# A nanobody against a grass dirigent protein

The target was a dirigent protein from the grass family, Poaceae, and the sequence may represent only one domain of it. The site combined several strands, bearing aromatic and charged side chains, with surrounding loops rich in proline, serine and threonine.

Target sequence: MHLHQFPALPGVPNRNEYGVINSTEPIGFGQMYVHDWFLTTGSNANENVVGRLQGFHLQAGQTTTSWYMAHTMVFSDGSFAGSTIEVFGLFGVKPNGQWSITGGTGTFASAHGTIKFTNSQSSTATDDIRELDIHVFHTPEAVV

Starting nanobody (VHH): EVQLVESGGGLVQAGGSLRLSCVASGISSDYYIQAWYRQPPGNERDWVATIYREYTFPADSVKGRFTVSRDNAKNTLYLQMNSLEPEDTATYYCWDHEYGIWGQGTLVTVSS

Predicted starting complex, target first:
Amino acid sequence: MHLHQFPALPGVPNRNEYGVINSTEPIGFGQMYVHDWFLTTGSNANENVVGRLQGFHLQAGQTTTSWYMAHTMVFSDGSFAGSTIEVFGLFGVKPNGQWSITGGTGTFASAHGTIKFTNSQSSTATDDIRELDIHVFHTPEAVV
Amino acid sequence: EVQLVESGGGLVQAGGSLRLSCVASGISSDYYIQAWYRQPPGNERDWVATIYREYTFPADSVKGRFTVSRDNAKNTLYLQMNSLEPEDTATYYCWDHEYGIWGQGTLVTVSS
């Protein structure tokens, strides 16, 4: 899956994130954005959207930059439509990283696992693309 | 603390050039959206140009005349202004998106 971040660039329209707290602390400690990032199966932003990562990211480091992500992955297409997974972790300038899956709803009730992400070479000036490798584990619950 | 300090403003004749500098302190290179704005006398502050990583985004009114760049080793943002017109007369400000802060401004006056 490919995640599309449209950074909040001044003067550039159609961004999918917004700065809600502008920090005056050293290195931006406490800077916060809300985001509504979308997912496609291929790298092209014009493909059908299959899900969204909706939440926030904030700079939580006092001595080095440490962008913390908290968002819900909401599936909008296919057999998982209406199900969610809960995702937390660090985000940075590193080409590779991981997020933790700590829960879910619908099909993904009891979910846990990891999301590995890498920067895509398909990124553009206005679309920061991450390739996601999603490893979700869940136990189907008994219907009573 | 994060501070932005602009310099390089002055008086220039129409058709001339200036280069503005904005020196930043306390800025991390990890998240680096910066912009130039300007405030013409008696008017509101207008967006001029944005830089994000290696990408630049000029406003239509300055496209082809102004070039934004930066030197990460010096924590310095630049605005190269060519083919200056009297309408470019303004106080020019740098802005850091990550910290939401402005510099003090540097005055550019373009005489006809």
């Amino acid at each position: 899956m490919h995640l599309h971040q449209f950074p909040a660039l001044p003067g550039v329209p159609n961004r999918n994130e917004y700065g809600v707290i502008n920090s005056t602390e050293p290195i931006g400690f406490g800077q916060m954005y809300v985001h509504d990032w979308f997912l496609t199966t291929g790298s092209n932003a014009n493909e059908n959207v299959v899900g969204r990562l909706q939440g926030f990211h904030l700079q939580a480091g006092q001595t080095t930059t440490s962008w913390y992500m908290a968002h819900t992955m909401v599936f909008s297409d296919g057999s998982f439509a209406g199900s969610t997974i809960e995702v937390f972790g660090l985000f940075g300038v590193k080409p590779n990283g991981q997020w933790s899956i700590t829960g879910g709803t619908g099909t993904f009730a009891s979910a846990h696992g990891t999301i590995k992400f890498t920067n895509s070479q398909s990124s553009t000036a206005t679309d920061d693309i991450r390739e996601l490798d999603i490893h979700v584990f869940h136990t189907p619950e008994a219907v009573v | 603390e994060v501070q932005l300090v602009e310099s390089g403003g002055g008086l220039v004749q129409a058709g001339g050039s200036l280069r503005l500098s904005c020196v930043a302190s306390g800025i991390s290179s990890d998240y680096y959206i910066q912009a130039w704005y300007r405030q013409p006398p008696g008017n509101e502050r207008d967006w001029v140009a944005t830089i994000y990583r290696e990408y630049t985004f000029p406003a239509d009114s300055v496209k082809g005349r102004f070039t934004v760049s930066r030197d990460n080793a010096k924590n310095t943002l630049y605005l190269q202004m060519n083919s200056l017109e009297p309408e470019d007369t303004a106080t020019y400000y740098c802005w850091d998106h990550e910290y939401g802060i402005w510099g003090q401004g540097t005055l550019v006056t373009v005489s006809s």

Residues are numbered sequentially along each chain, without an antibody numbering scheme. All structures and binding changes described here were computed, and none was observed in an experiment.

## CDR2 at the edge of the site

The first mutant, Y55V, replaced a CDR2 tyrosine that rested against the target's T124 and A125. Relative to the starting design, it was predicted to bind worse and was dropped. No reliable bound structure emerged, so one can only infer that valine substituted poorly for the broad ring in this setting.

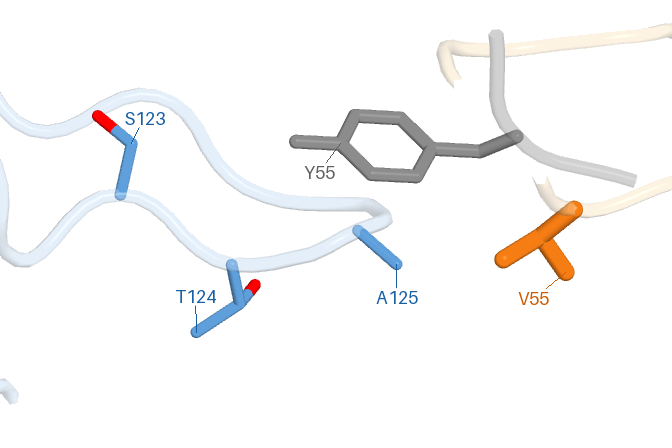
Y55V beside target S123, T124 and A125, with the old side chain gray, the new one orange and the target's residues blue. In every panel, a dashed line is a polar contact in that particular model; some don't hold up in repeat predictions, and the text doesn't count them.

R53M removed a CDR2 arginine that formed a salt bridge with the target's D128. Here the replacement lowered predicted binding, and the starting design was kept. The model could not place the mutant with confidence, but methionine offers an aspartate neither charge nor a hydrogen bond, which may explain the loss.

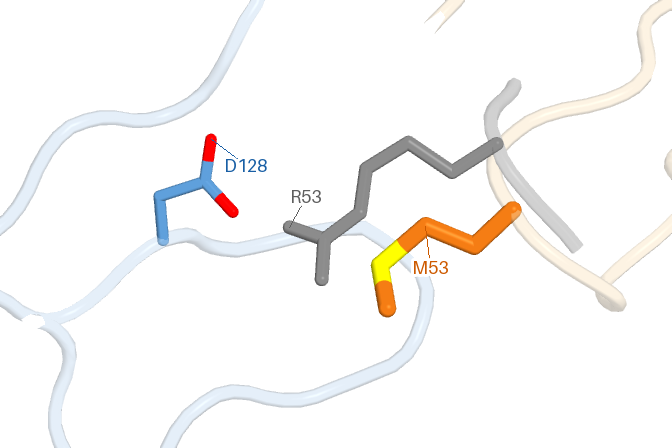
R53M shown with target D128.

## CDR3 and the target's strands

Y99H changed a CDR3 tyrosine that lay against the target's I27 and G28 and hydrogen-bonded to the I27 backbone. The outcome was a predicted gain in binding, making this the best design so far. Histidine retained only the contact with I27. A smaller ring may have fitted the loop more easily, although the contacts did not explain the gain.

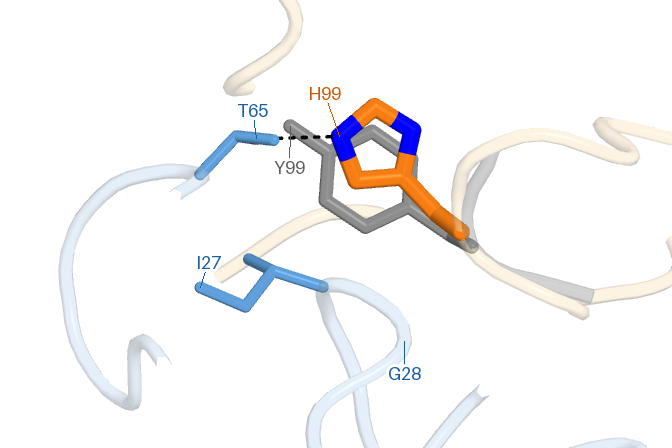
Y99H near target I27, G28 and T65, with the old binder superimposed on the new pose.

H97Y followed, at a CDR3 position whose backbone hydrogen-bonded to the target's Y33. For this mutant, the computed affinity improved, and the replacement was carried forward with Y99H. Tyrosine kept the backbone bond, nestled against target Y33 and W67, and hydrogen-bonded to target E17 and H57. The binder's framework Y37 also met target P10. Tyrosine probably suited this spot because its ring could lie among aromatic neighbors while its hydroxyl reached polar ones.

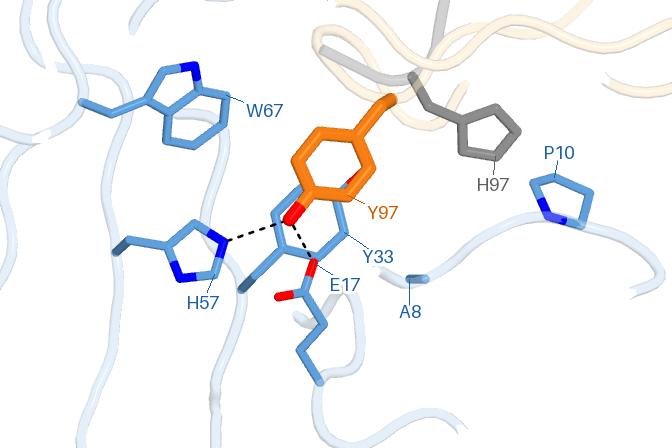
H97Y among target A8, P10, E17, Y33, H57 and W67.

Y97R exchanged that tyrosine, with its aromatic contacts and bonds to E17 and H57, for arginine. Relative to the best design so far, the mutant was expected to bind worse, so tyrosine stayed. Arginine formed a salt bridge with target E17 and still touched Y33, but lost H57, W67 and the backbone bond. Small contact shifts at binder Y55 and H99 accompanied this. The charge pair apparently could not repay the loss of the ring's fit.

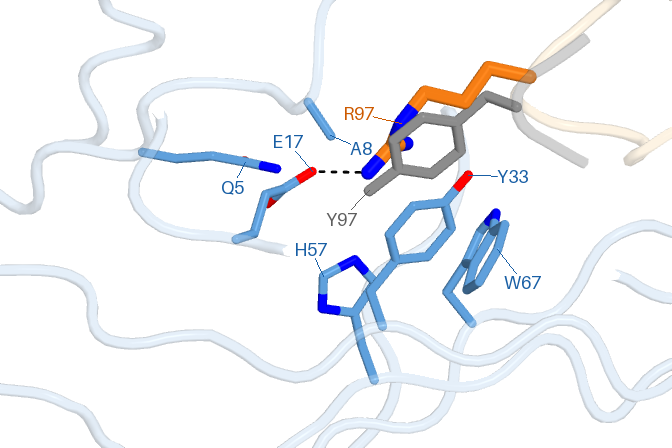
Y97R with target Q5, A8, E17, Y33, H57 and W67.

## The CDR2 and CDR3 contact surfaces

Y55E altered the CDR2 tyrosine, which at this stage leaned on the target's A125. Here the replacement sharply lowered predicted binding and was rejected. No dependable pose was found. A flexible, charged side chain may have covered the alanine poorly, but charge could not be singled out as the cause.

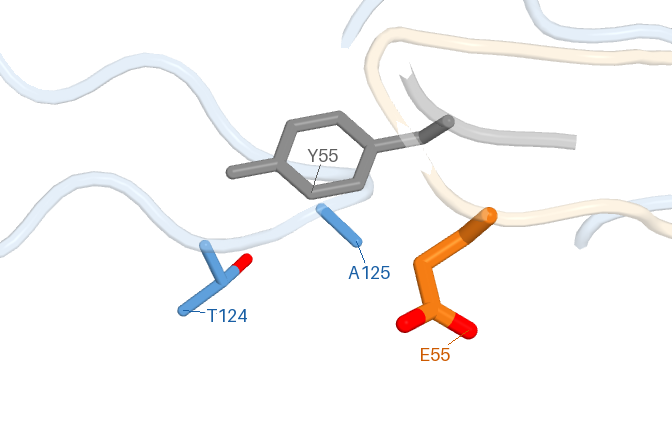
Y55E beside target T124 and A125.

Y97F removed only the hydroxyl from the CDR3 tyrosine that lay against target Y33 and W67 and bonded to E17 and H57. The outcome was a large predicted loss of binding, and tyrosine was retained. Phenylalanine preserved the aromatic contacts but lost the bonds to E17 and H57, along with the backbone bond to Y33. Binder Y37 left target P10, while binder E98 gained a hydrogen bond to target T65. Since arginine, which still engaged E17, had cost less, satisfying the polar partners probably mattered greatly here.

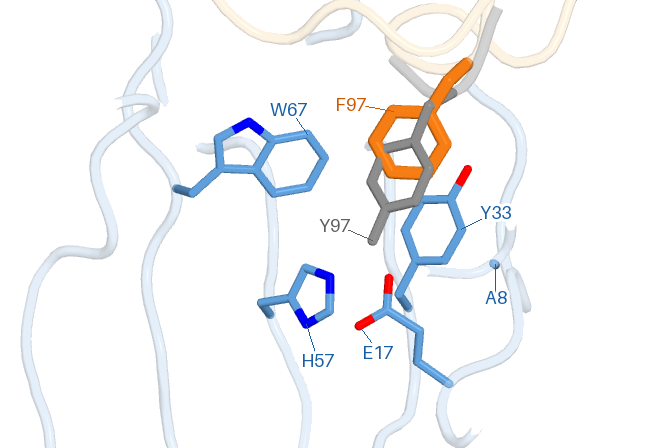
Y97F among target A8, E17, Y33, H57 and W67.

I101V shortened a CDR3 residue that only grazed the target's S23. For this mutant, the computed affinity declined steeply, and it was discarded. Its placement on the target was uncertain, and so faint an original contact did not explain the result. The isoleucine may have helped to hold CDR3 in shape.

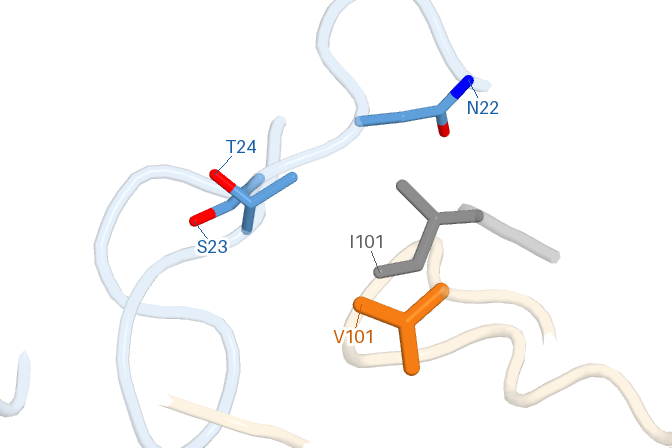
I101V near target N22, S23 and T24.

G100A added a methyl group to the neighboring CDR3 glycine, which lay at the fringe of target N22 and Q31. Relative to the best design so far, it was predicted to bind far worse, so glycine remained. Again the model settled on no trustworthy complex. Glycine permits backbone angles and close approaches that alanine does not, and either might have been needed.

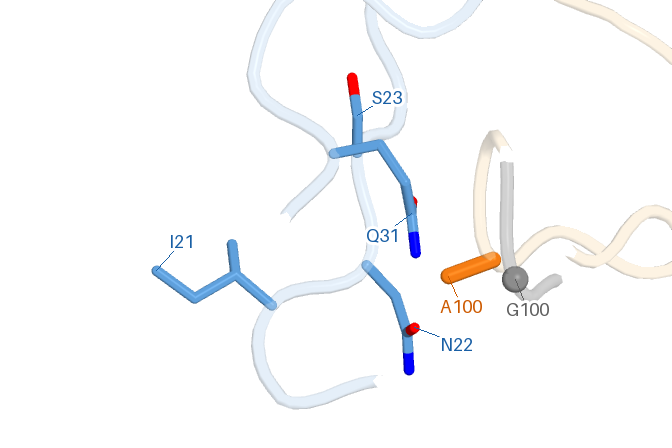
G100A near target I21, N22, S23 and Q31, with the mutant superimposed on the earlier design's pose.

Y55A stripped the ring from the CDR2 tyrosine resting on target A125. Here the replacement lowered predicted binding and was not kept. Alanine only brushed A125. Together with the valine and glutamate mutants, this suggested that the ring provided useful coverage of the target loop in these designs.

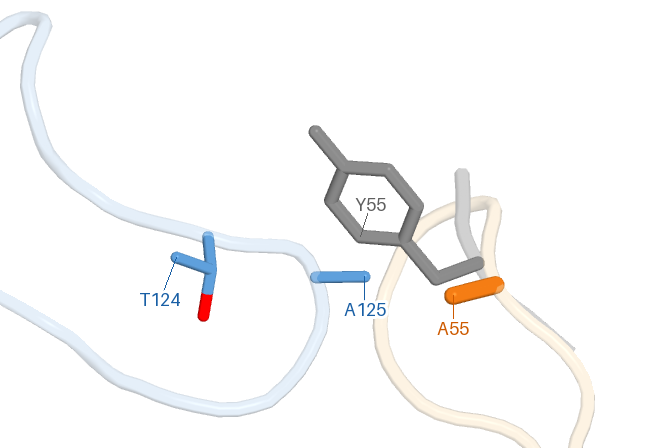
Y55A beside target T124 and A125.

## CDR2 and CDR1 around target A125 and D128

F57S replaced a CDR2 phenylalanine that contacted the target's L9, V12, A125 and T126. The outcome was a predicted gain in binding, and the mutant became the best design so far. Serine itself made only glancing contact with target T124, A125 and T126, but the interface rearranged. Binder I33 moved from target L9 to P7, and binder S28 reached target I27. At target P10, binder Y37 gained a backbone hydrogen bond as W47 lost one and A35 lost contact. Removing the bulky ring probably let the nanobody settle differently.

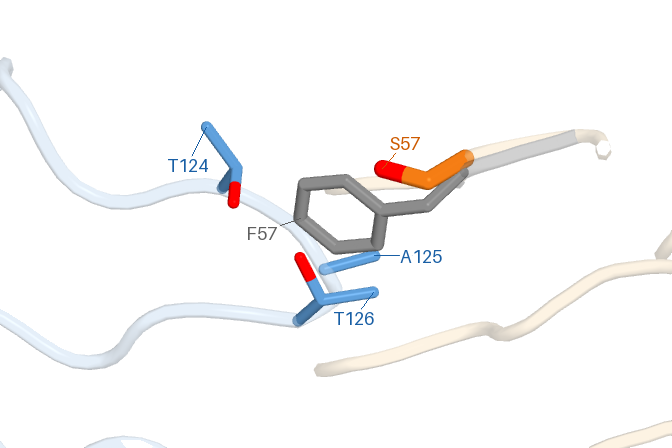
F57S beside target T124, A125 and T126, with the old binder superimposed on the new pose.

R53Q changed the CDR2 arginine, which now lay against target P95 and no longer paired with D128. For this mutant, the computed affinity improved, and it too was carried forward. Glutamine barely reached target V93 and P95, while binder S28 and Y97 lost close packing with target I27 and E17, respectively. These contacts did not account for the gain. Unlike the earlier methionine, glutamine kept the position polar and displaced no salt bridge, so it may simply have shed an unpaired charge.

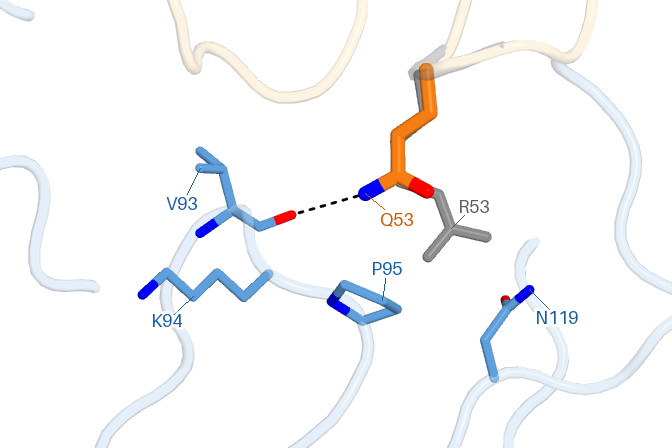
R53Q near target V93, K94, P95 and N119.

Y55D was made when the tyrosine spanned target S123, T124 and A125 and hydrogen-bonded to N119. Relative to the best design so far, it was expected to bind about the same and was not adopted. Aspartate kept only the A125 contact, and the binder's Y32 lost its hydrogen bonds to target Q5 and D128. The contacts did not explain this tolerance, though the rearranged interface may have depended less on the ring.

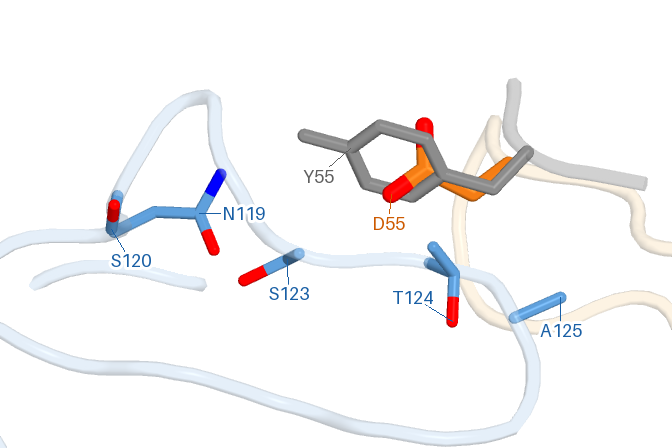
Y55D with target N119, S120, S123, T124 and A125.

T56W enlarged a CDR2 threonine that skimmed the target's A125. Here the replacement lowered predicted binding and was set aside. Tryptophan made no closer contact, and binder Y32 lost its bond to target Q5. The added bulk apparently found no pocket and may have disturbed neighboring residues.

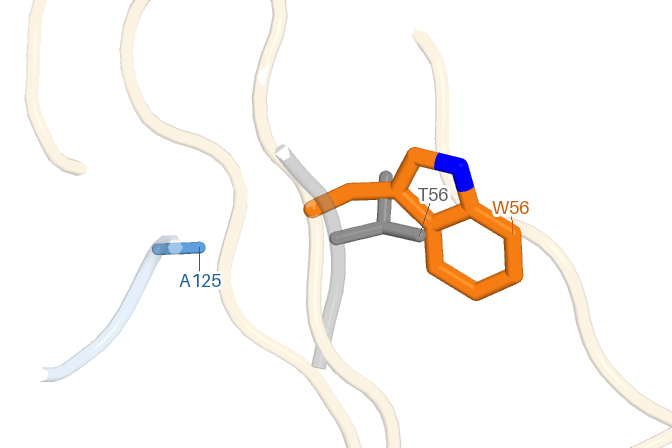
T56W beside target A125.

I33K put lysine in place of a CDR1 isoleucine that rested on the target's P7. The outcome was a large predicted loss of binding, so isoleucine stayed. Lysine still touched P7, bonded to the backbone of target A125 and formed a salt bridge with D128. However, binder Y32 and Y52 both lost their hydrogen bonds to D128, and Y32 also lost Q5, despite gaining target T65. Binder Y97 picked up target A8. Lysine probably competed with the tyrosines for the aspartate while bringing a charge into a partly nonpolar space.

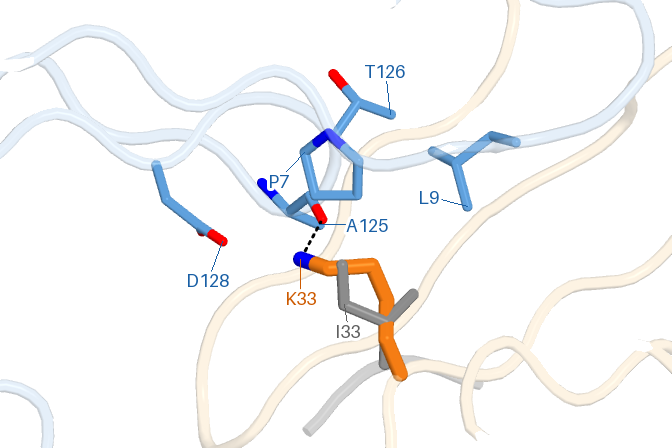
I33K among target P7, L9, A125, T126 and D128.

## The whole interface

The best design overall was F57S+R53Q+H97Y+Y99H. It was predicted to bind far better than the starting nanobody, with a confidently modelled interface.

Final nanobody: EVQLVESGGGLVQAGGSLRLSCVASGISSDYYIQAWYRQPPGNERDWVATIYQEYTSPADSVKGRFTVSRDNAKNTLYLQMNSLEPEDTATYYCWDYEHGIWGQGTLVTVSS

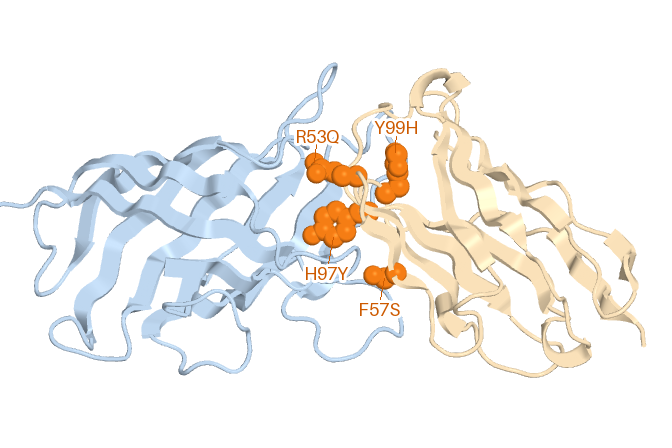
The final complex, with the target pale blue, the binder pale orange and the side chains that differ from the start as orange spheres.

The predictions favored tyrosine at binder position 97, with its ring against target Y33 and W67 and its hydroxyl toward E17 and H57. Nearby they favored histidine at 99, which in the final model bonded to the backbone of target E25 and G28, followed by glycine at 100 and isoleucine at 101. That model also had binder Y32 and Y52 bonded to target D128, and Y37, W95 and W102 around target P10, although these binder positions were never varied.

Elsewhere, the predictions favored nonpolar isoleucine at binder 33 against target P7, small polar serine at 57, and glutamine at 53 once its salt bridge had gone. Tyrosine at 55 was never bettered, though aspartate matched it in the rearranged interface. They argued against bulk at 56, against even small changes at 100 and 101, and against buying a salt bridge at 33 or 97 at the expense of existing hydrogen bonds.